The target is a DUF2283 domain-containing protein from Chryseobacterium.

Target sequence: MKVFDYQNQDGKFIFISKDFPKSIEEKEVNLPKSIVIDYEIKHNATTHELHIKESRNGNILVYDVTNLSHNTLQKLIEDIKKSIRMNNFYLHKHFIPVS

Starting antibody Fv, numbered sequentially along each chain: VH: QVQLQESGPGLVKPSETLSLTCTVSGGSISDYYWSWVRQPPGKGLEWIGYIFYDGFANYNPSLKSRLTISVDMSKSQFSLTLSSATAADTAVYYCARVGRYRSSLVLDYWGQGTLVTVSS VL: DIVMTQSPLSLPVTPGEPASISCRSSQSLQYFRGKNYVAWYLQKPGQSPQLLIYLASYRLSGVPDRFSGSGSGTDFTLKISRVEAEDVGVYYCMQNLLLPYTFGQGTRLEIK

In silico complex, binder last:
């Protein structure tokens, strides 16, 4: 799936995708932040892929992010890292002192 | 500290439905996935499935056609039913919490287990 | 399904000596920036399994540091530097990269 833009919204990432060149219609693909547990960027000779480990269906999701600008991709990566850090705090949720 | 306790009938007749409930205390059921695992006597562990508090569940494909996992938020419980029981379903059944550690999902707290025997 | 194969299945050990348990997966468990999606559990006699190690090498809080995990890809090892009497039980590896989660067949550690 080719991604052309993304939006960081409360509770989810929205990927703007097109079935290029067969369709000019933009599609929104939602990724709930709560189910994202890990990520990886893979760089191939001509493409960049975002791999997501998600907990709801136990899948590895793959997005072609080659068409994102460098700045947009970096922002996406930082937003994903933040979401994963928040999700990883659940182990200590019931023992966190009030500060 | 979170605690999990299995309950249900210890004896099930062949072709009938095996039903178990796990009661969760000392923690919030809404923050985690919750899993069932079974162990036939003297044998190894088999993951059955897990559920999120919103009712979305995933099942081991080997059991999926007979298996339902459900959650009752008001009682802090989640449940297992396995229809058309056979002797192969005789096992100790454990409930467990699915914890998150460095982007890995693992079974970090387990109940004591309950033996279910499928026999005529 | 990813098959997890343990060896040995039975491991008699003299107290104070090291122990080593092997686990091999039918496909690579290494993903997401080099992480290895393997956990190790101990089931002491008459008890439920307890988590020891996640991501191949990270000890859960409260697990003694004589336990260590290592390996990558398809080959993983749990080591106990000096076996104590309380370490007796059955050790299981588990993969959690893909559903269904699958366990090795177990390694019974015994004091000889």
């Amino acid at each position: 799936m080719k991604v052309f833009d993304y939006q960081n919204q409360d509770g989810k990432f929205i990927f703007i995708s097109k079935d290029f060149p067969k369709s000019i219609e933009e599609k929104e693909v939602n990724l709930p932040k709560s189910i994202v547990i890990d990520y990886e960027i893979k760089h191939n000779a001509t493409t960049h892929e975002l791999h997501i480990k998600e907990s709801r269906n136990g899948n590895i999701l793959v997005y072609d992010v080659t068409n994102l600008s460098h700045n947009t991709l970096q922002k996406l990566i930082e937003d994903i890292k933040k979401s994963i850090r928040m999700n990883n705090f659940y182990l200590h949720k019931h023992f966190i002192p009030v500060s | 500290q979170v605690q999990l306790q299995e309950s249900g009938p210890g004896l099930v007749k062949p072709s009938e439905t095996l039903s178990l409930t796990c009661t969760v205390s000392g923690g919030s059921i809404s923050d985690y996935y919750w899993s069932w695992v079974r162990q036939p006597p003297g044998k190894g562990l088999e993951w059955i499935g897990y559920i999120f508090y919103d009712g979305f569940a995933n099942y081991n494909p080997s059991l999926k056609s007979r298996l339902t996992i459900s959650v009752d938020m008001s009682k802090s419980q989640f449940s297992l039913t396995l229809s058309s029981a056979t002797a192969a379903d005789t096992a100790v059944y454990y409930c467990a919490r699915v914890g998150r550690y460095r982007s890995s999902l693992v079974l970090d707290y387990w109940g004591q287990g309950t033996l279910v025997t499928v026999s005529s | 399904d990813i098959v997890m194969t343990q060896s040995p299945l039975s491991l008699p050990v003299t107290p104070g000596e090291p122990a080593s348990i092997s686990c091999r997966s039918s496909q690579s468990l290494q993903y997401f920036r080099g992480k290895n999606y393997v956990a190790w559990y101990l089931q002491k006699p008459g008890q439920s399994p307890q988590l020891l190690i996640y991501l191949a090498s990270y000890r859960l809080s409260g697990v003694p540091d004589r336990f260590s995990g290592s390996g990558s890809g398809t080959d993983f090892t749990l080591k106990i530097s000096r076996v104590e009497a309380e370490d007796v039980g059955v050790y299981y590896c588990m993969q959690n990269l893909l559903l269904p989660y699958t366990f090795g067949q177990g390694t019974r550690l015994e004091i000889k």

All structures and binding effects described here are predicted by computation, and none has been measured.

The first mutant, light Y31S/K35N, reduces predicted binding. In the starting design, light Y31 hydrogen-bonds to target H51 and rests against target I60, while light K35 forms a salt bridge with target D38. The mutant cannot be placed reliably on the target. Losing the ring, the charge or both may be responsible, and the starting sequence remains the working design.

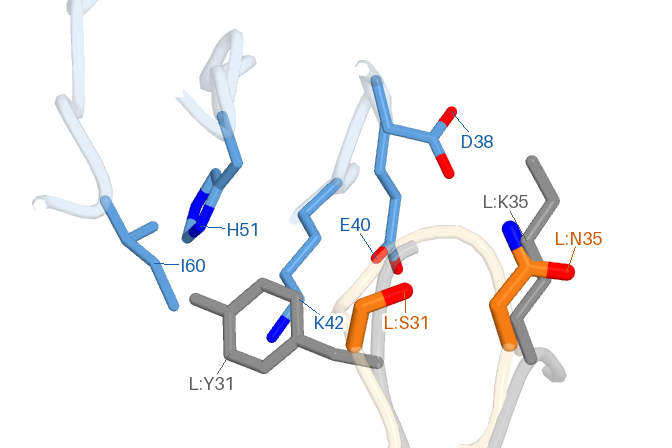
Light Y31S/K35N laid onto the earlier pose, with old side chains in gray, new ones in orange and target D38, E40, K42, H51 and I60 in blue. In every panel, a dashed line is a polar contact in that particular model; the text goes by what most predictions agree on, which may be fewer bonds.

The computed effect of heavy D54Q on binding is essentially null. The aspartate in CDR-H2 pairs with target R56, whereas the neutral glutamine finds no lasting partner, and heavy F56 loses contact with target N57. This salt bridge appears dispensable, but the change brings no gain and is not kept.

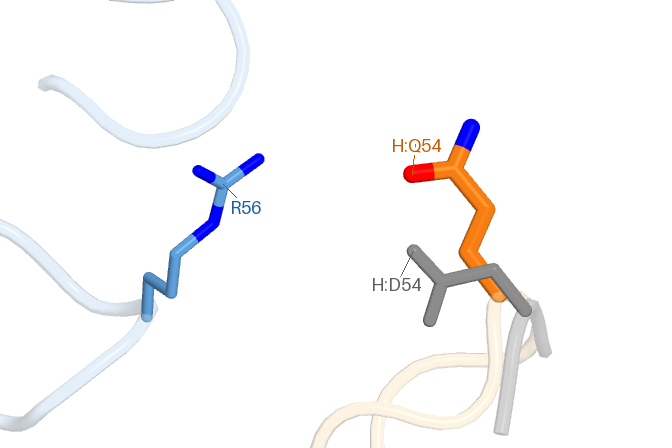
Heavy D54Q beside target R56.

When light F32Y is modeled, the complex is destabilized. The phenylalanine in CDR-L1 lies among target D38, Y39, H51, I52, K53 and I60, with its backbone hydrogen-bonded to target E40. No dependable pose emerges for tyrosine, whose hydroxyl may be hard to accommodate in such close surroundings. Phenylalanine stays.

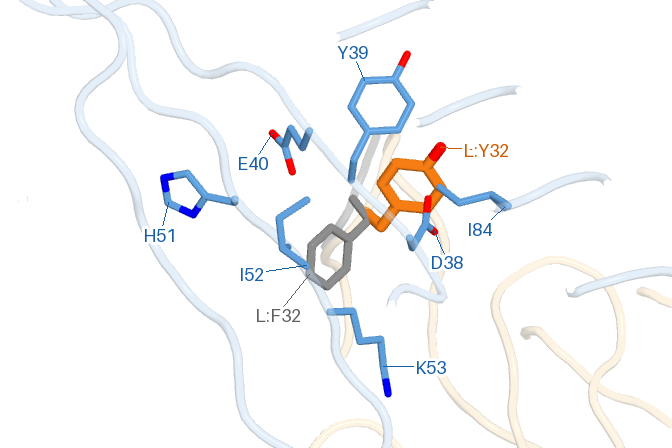
Light F32Y laid onto the earlier pose, among target D38, Y39, E40, H51, I52, K53 and I84.

Introducing light L98I gives no appreciable shift in predicted binding. Either side chain at this CDR-L3 position lies against target I60, and in the mutant light L97 reaches that residue too. The isomers seem to serve this hydrophobic contact equally well, and the working design retains leucine.

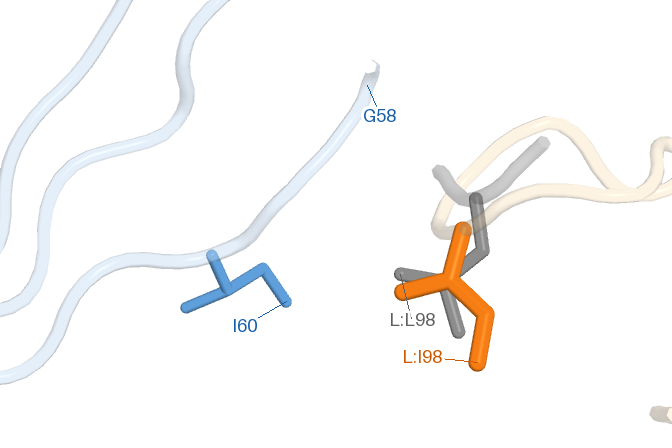
Light L98I near target G58 and I60.

With heavy D31H, the antibody is predicted to bind more tightly. The aspartate in CDR-H1 only grazes target Y90 and H94, and the histidine makes no persistent contact, so direct interactions do not explain the gain. The change enters the working design.

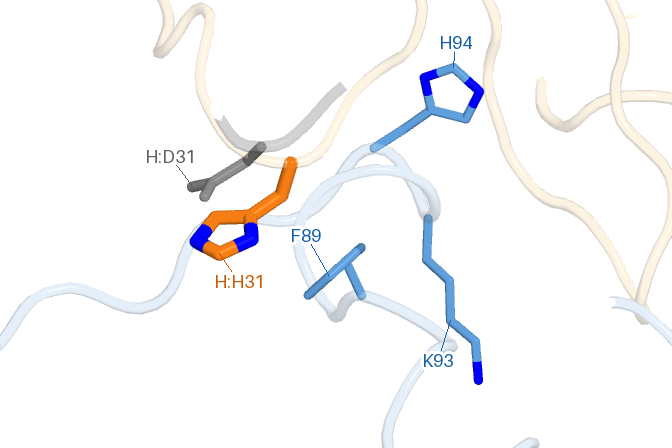
Heavy D31H with target F89, K93 and H94.

What heavy N58L does is weaken predicted binding. The asparagine in CDR-H2 hydrogen-bonds to the backbone of target R56, which a leucine side chain cannot do. A polar group may be preferred beside this target loop, although the mutant's placement is too uncertain to confirm it. The change is dropped.

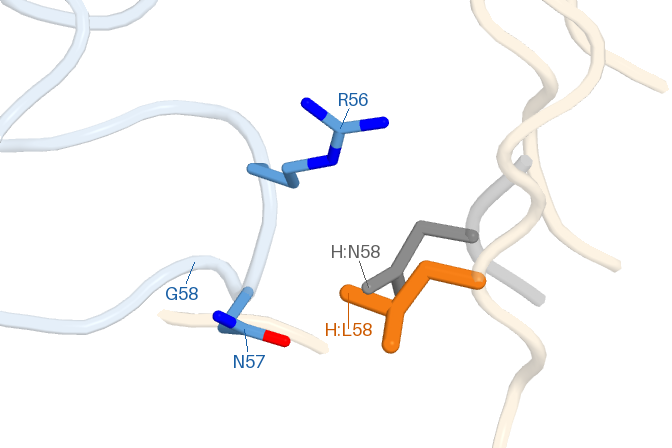
Heavy N58L beside target R56, N57 and G58.

The modeled effect of light F32A is strongly unfavorable. Alanine removes the ring that lies against the target strands bearing D38, Y39, H51, I52, K53 and I60, and no reliable complex is obtained. A methyl group presumably leaves most of that space unfilled, and the working design keeps phenylalanine.

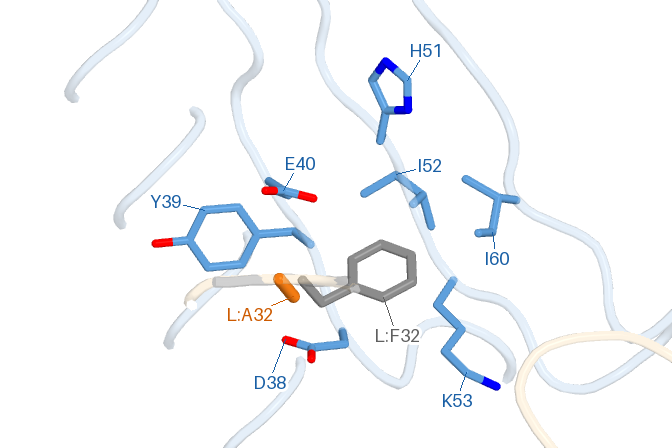
Light F32A among target D38, Y39, E40, H51, I52, K53 and I60.

When light L97G/L98F is modeled, the complex is greatly destabilized. Beforehand, the backbone of light L97 hydrogen-bonds to target K53 and light L98 touches target I60; afterward, the pose is uncertain. Glycine may loosen CDR-L3, or phenylalanine may crowd its neighbors, but the effects cannot be separated. Neither change is kept.

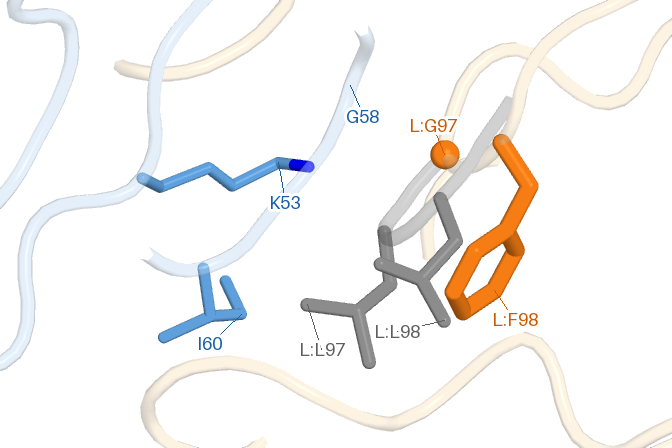
Light L97G/L98F with target K53, G58 and I60.

Introducing heavy R100L brings an improvement in predicted binding. In the working design, this CDR-H3 arginine touches target I37 and hydrogen-bonds to the backbone of target V36. Leucine keeps the I37 contact and settles against target helix residues N87, N88 and L91, while its backbone bonds to target H92 and the backbone of L91. Heavy R102 and S103 gain hydrogen bonds to target N88, though the serine no longer packs against target I37. A compact nonpolar side chain probably seats the loop better against the helix, and the change is carried forward.

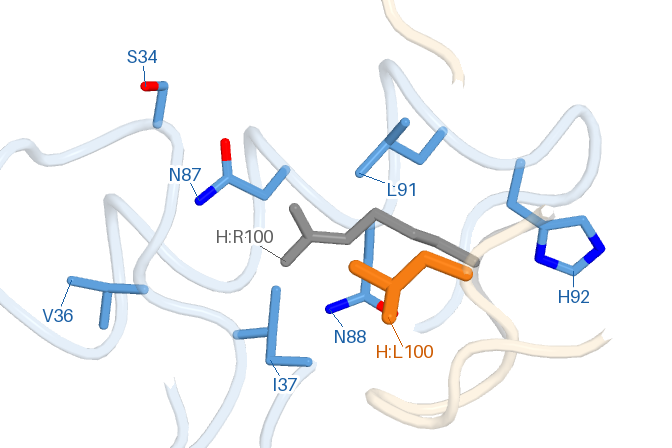
Heavy R100L with target S34, V36, I37, N87, N88, L91 and H92.

With light R33H/L99N, the antibody is expected to bind more tightly. Histidine gives up the arginine's salt bridge to target D38 but preserves the hydrogen bonds to target Y39 and E40, and now lies against E40 as well as Y39. Asparagine maintains the leucine's contact with target G58 and adds a bond between their backbones. Elsewhere, light F32 trades its hydrogen bond to target E40 for packing, and heavy N58 loses its bond to target R56. Both changes are adopted, though neither can be credited alone.

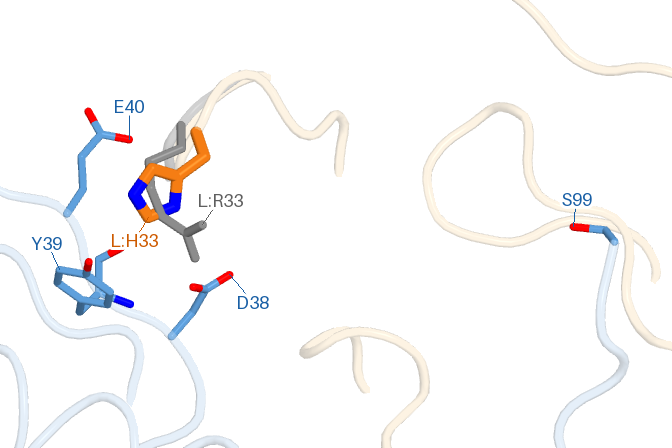
Light R33H with target D38, Y39, E40 and S99.

Heavy S103L combined with light H33T lowers predicted binding. The CDR-H3 serine hydrogen-bonds to target N88 and the backbone of target I37; leucine offers only packing, against target D38, I84 and N88. Nearby, heavy L100 loses its hold on target I37 and N87 and its backbone bond to L91. Threonine retains the backbone bond to target E40 but lacks the histidine's contacts with target Y39. Either set of losses could account for the decline, and both changes are discarded.

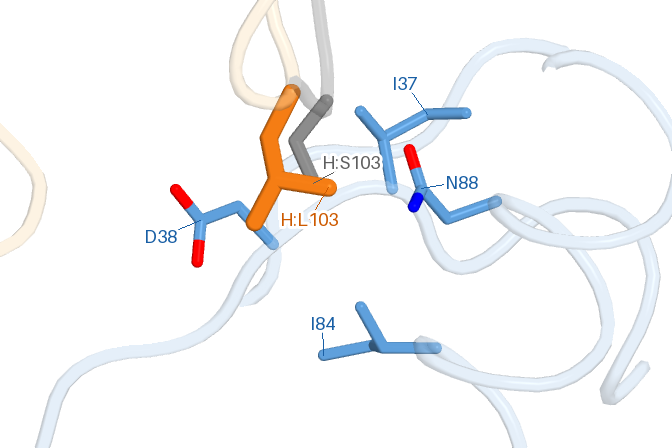
Heavy S103L with target I37, D38, I84 and N88.

The computed effect of heavy F52G on binding is favorable. The CDR-H2 phenylalanine merely brushes target L91, and glycine has no stable contact. Elsewhere, heavy Y32 gains a hydrogen bond to the backbone of target H92, heavy Y101 meets target K93 and light Y31 meets target K42, while CDR-L3 loses some packing against target G58 and I60. Removing the ring may let neighboring loops settle differently. This mutant becomes the working design.

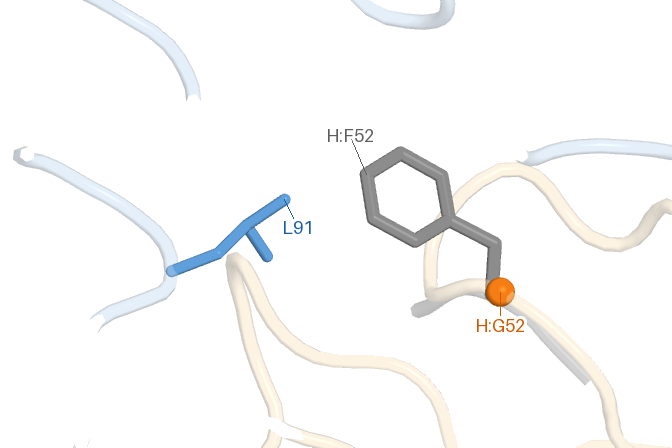
Heavy F52G near target L91.

When light Y31R is modeled, the stability of the complex is largely unaffected. Arginine preserves the hydrogen bond to target H51 but exchanges the tyrosine's packing against target K42, H51 and I60 for a salt bridge to target E40. It also brings its positive charge close to that of K42. The gain and the costs plausibly cancel, and tyrosine is retained.

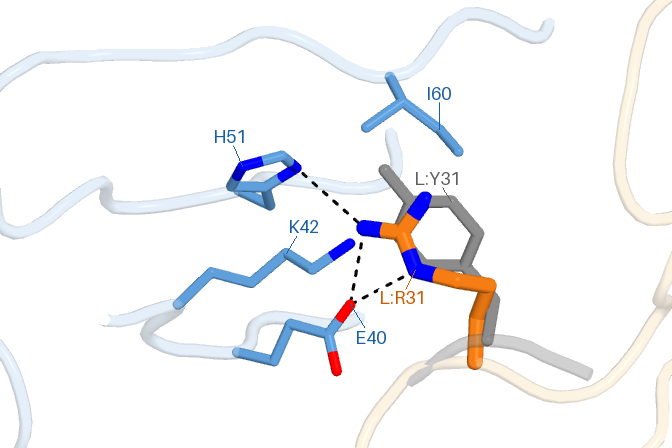
Light Y31R with target E40, K42, H51 and I60.

Introducing heavy F56D produces a decline in predicted binding. The CDR-H2 phenylalanine lies against target R56, and aspartate keeps that contact while adding a salt bridge. An aromatic face may suit this arginine better than a carboxylate, which must shed water to pair with it. The change is not adopted.

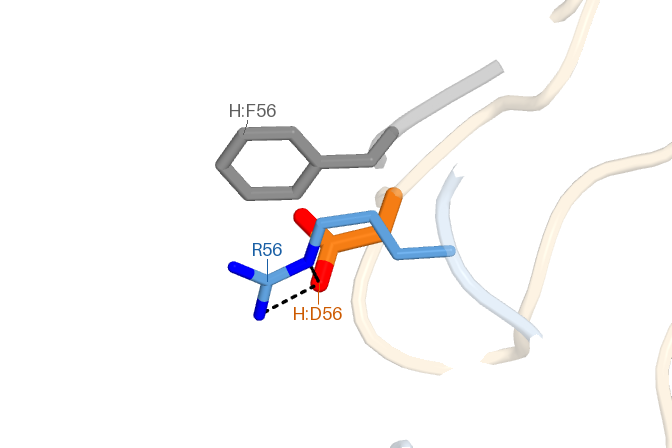
Heavy F56D beside target R56.

With heavy L100T, the antibody is predicted to bind far more loosely. Leucine spans target I37, N87, N88 and L91, whereas threonine touches only L91 and lacks the backbone bond to it. Heavy Y32, Y101 and R102 also lose contacts with target H92, K93 and N88, respectively. Threonine is probably too short and polar to anchor the loop, so leucine stays.

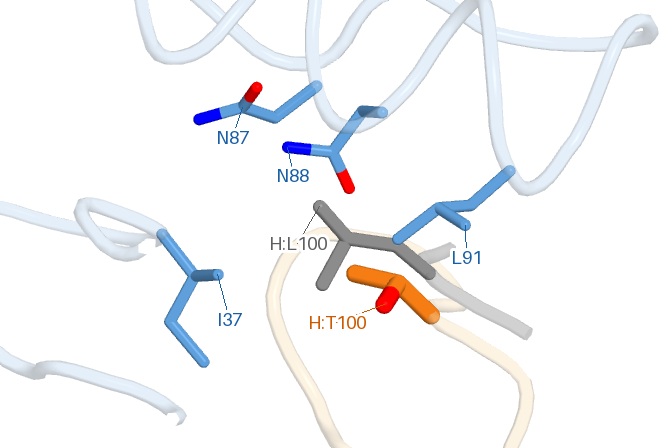
Heavy L100T with target I37, N87, N88 and L91.

What light F32L does is reduce computed binding. Leucine still reaches target D38, Y39 and K53, but not E40, H51, I52 or I60, and the hydrogen bond from light Y37 to target D38 disappears. Taken with the tyrosine and alanine mutants, this suggests a site fitted to a broad, flat, wholly nonpolar ring. The working design is unchanged.

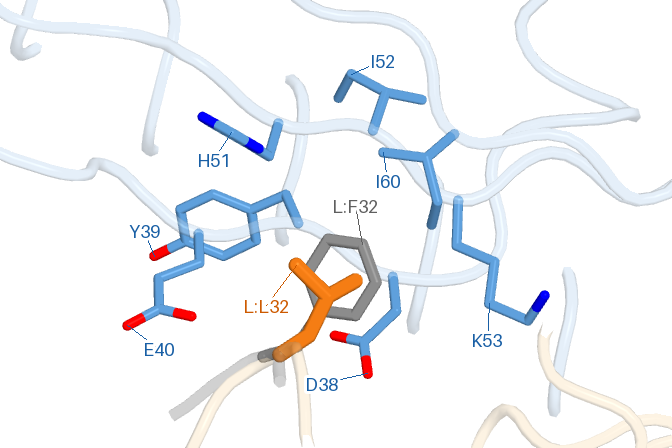
Light F32L among target D38, Y39, E40, H51, I52, K53 and I60.

The predicted effect of heavy G99S/Y109M is about neutral. In CDR-H3, the glycine only skims target L91, and serine makes similarly faint contact with target L91 and K93. Methionine loses the tyrosine's marginal contact with target K93 and H94. Heavy Y32 gains interactions with target H92 and K93 without evident benefit, and the pair is not kept.

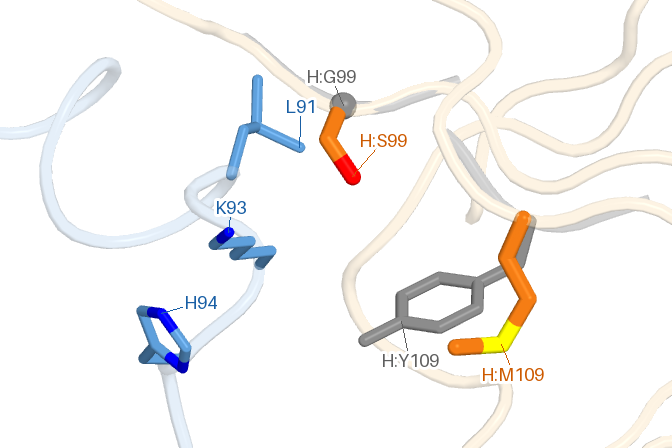
Heavy G99S/Y109M with target L91, K93 and H94.

The best design overall therefore carries heavy D31H/F52G/R100L and light R33H/L99N. It is predicted to bind far better than the starting antibody, and its interface is modeled with confidence.

Final sequence: VH: QVQLQESGPGLVKPSETLSLTCTVSGGSISHYYWSWVRQPPGKGLEWIGYIGYDGFANYNPSLKSRLTISVDMSKSQFSLTLSSATAADTAVYYCARVGLYRSSLVLDYWGQGTLVTVSS VL: DIVMTQSPLSLPVTPGEPASISCRSSQSLQYFHGKNYVAWYLQKPGQSPQLLIYLASYRLSGVPDRFSGSGSGTDFTLKISRVEAEDVGVYYCMQNLLNPYTFGQGTRLEIK

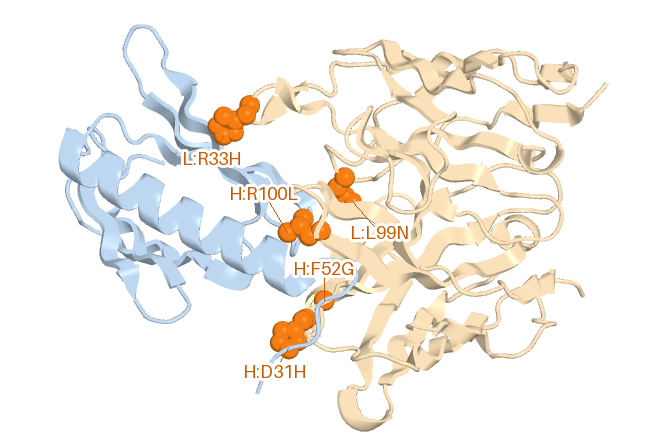
The final complex, with the target in pale blue, the antibody in pale orange and side chains that differ from the start as orange spheres.

The predictions favor a binder built around two nonpolar anchors. Light position 32 needs phenylalanine against the target strands around Y39, H51 and K53, where tyrosine, leucine and especially alanine fall short. Heavy position 100 does best with leucine, which links target I37 to the helix at N87, N88 and L91 and outperforms both arginine and threonine.

Around these anchors, the models favor an aromatic ring at heavy 56 against target R56 and a polar amide at heavy 58. They also prefer histidine at heavy 31 and glycine at heavy 52, for reasons that are unclear or indirect. Paired changes give more tentative support to a small hydrogen-bonding residue at heavy 103, histidine at light 33, asparagine at light 99, lysine at light 35 opposite target D38, and aliphatic residues at light 97 and 98. Light 31 accepts tyrosine or arginine, both of which bond to target H51. The main things to avoid are shrinking the anchors and trading packing for charge, since no mutant that adds a salt bridge improves predicted binding.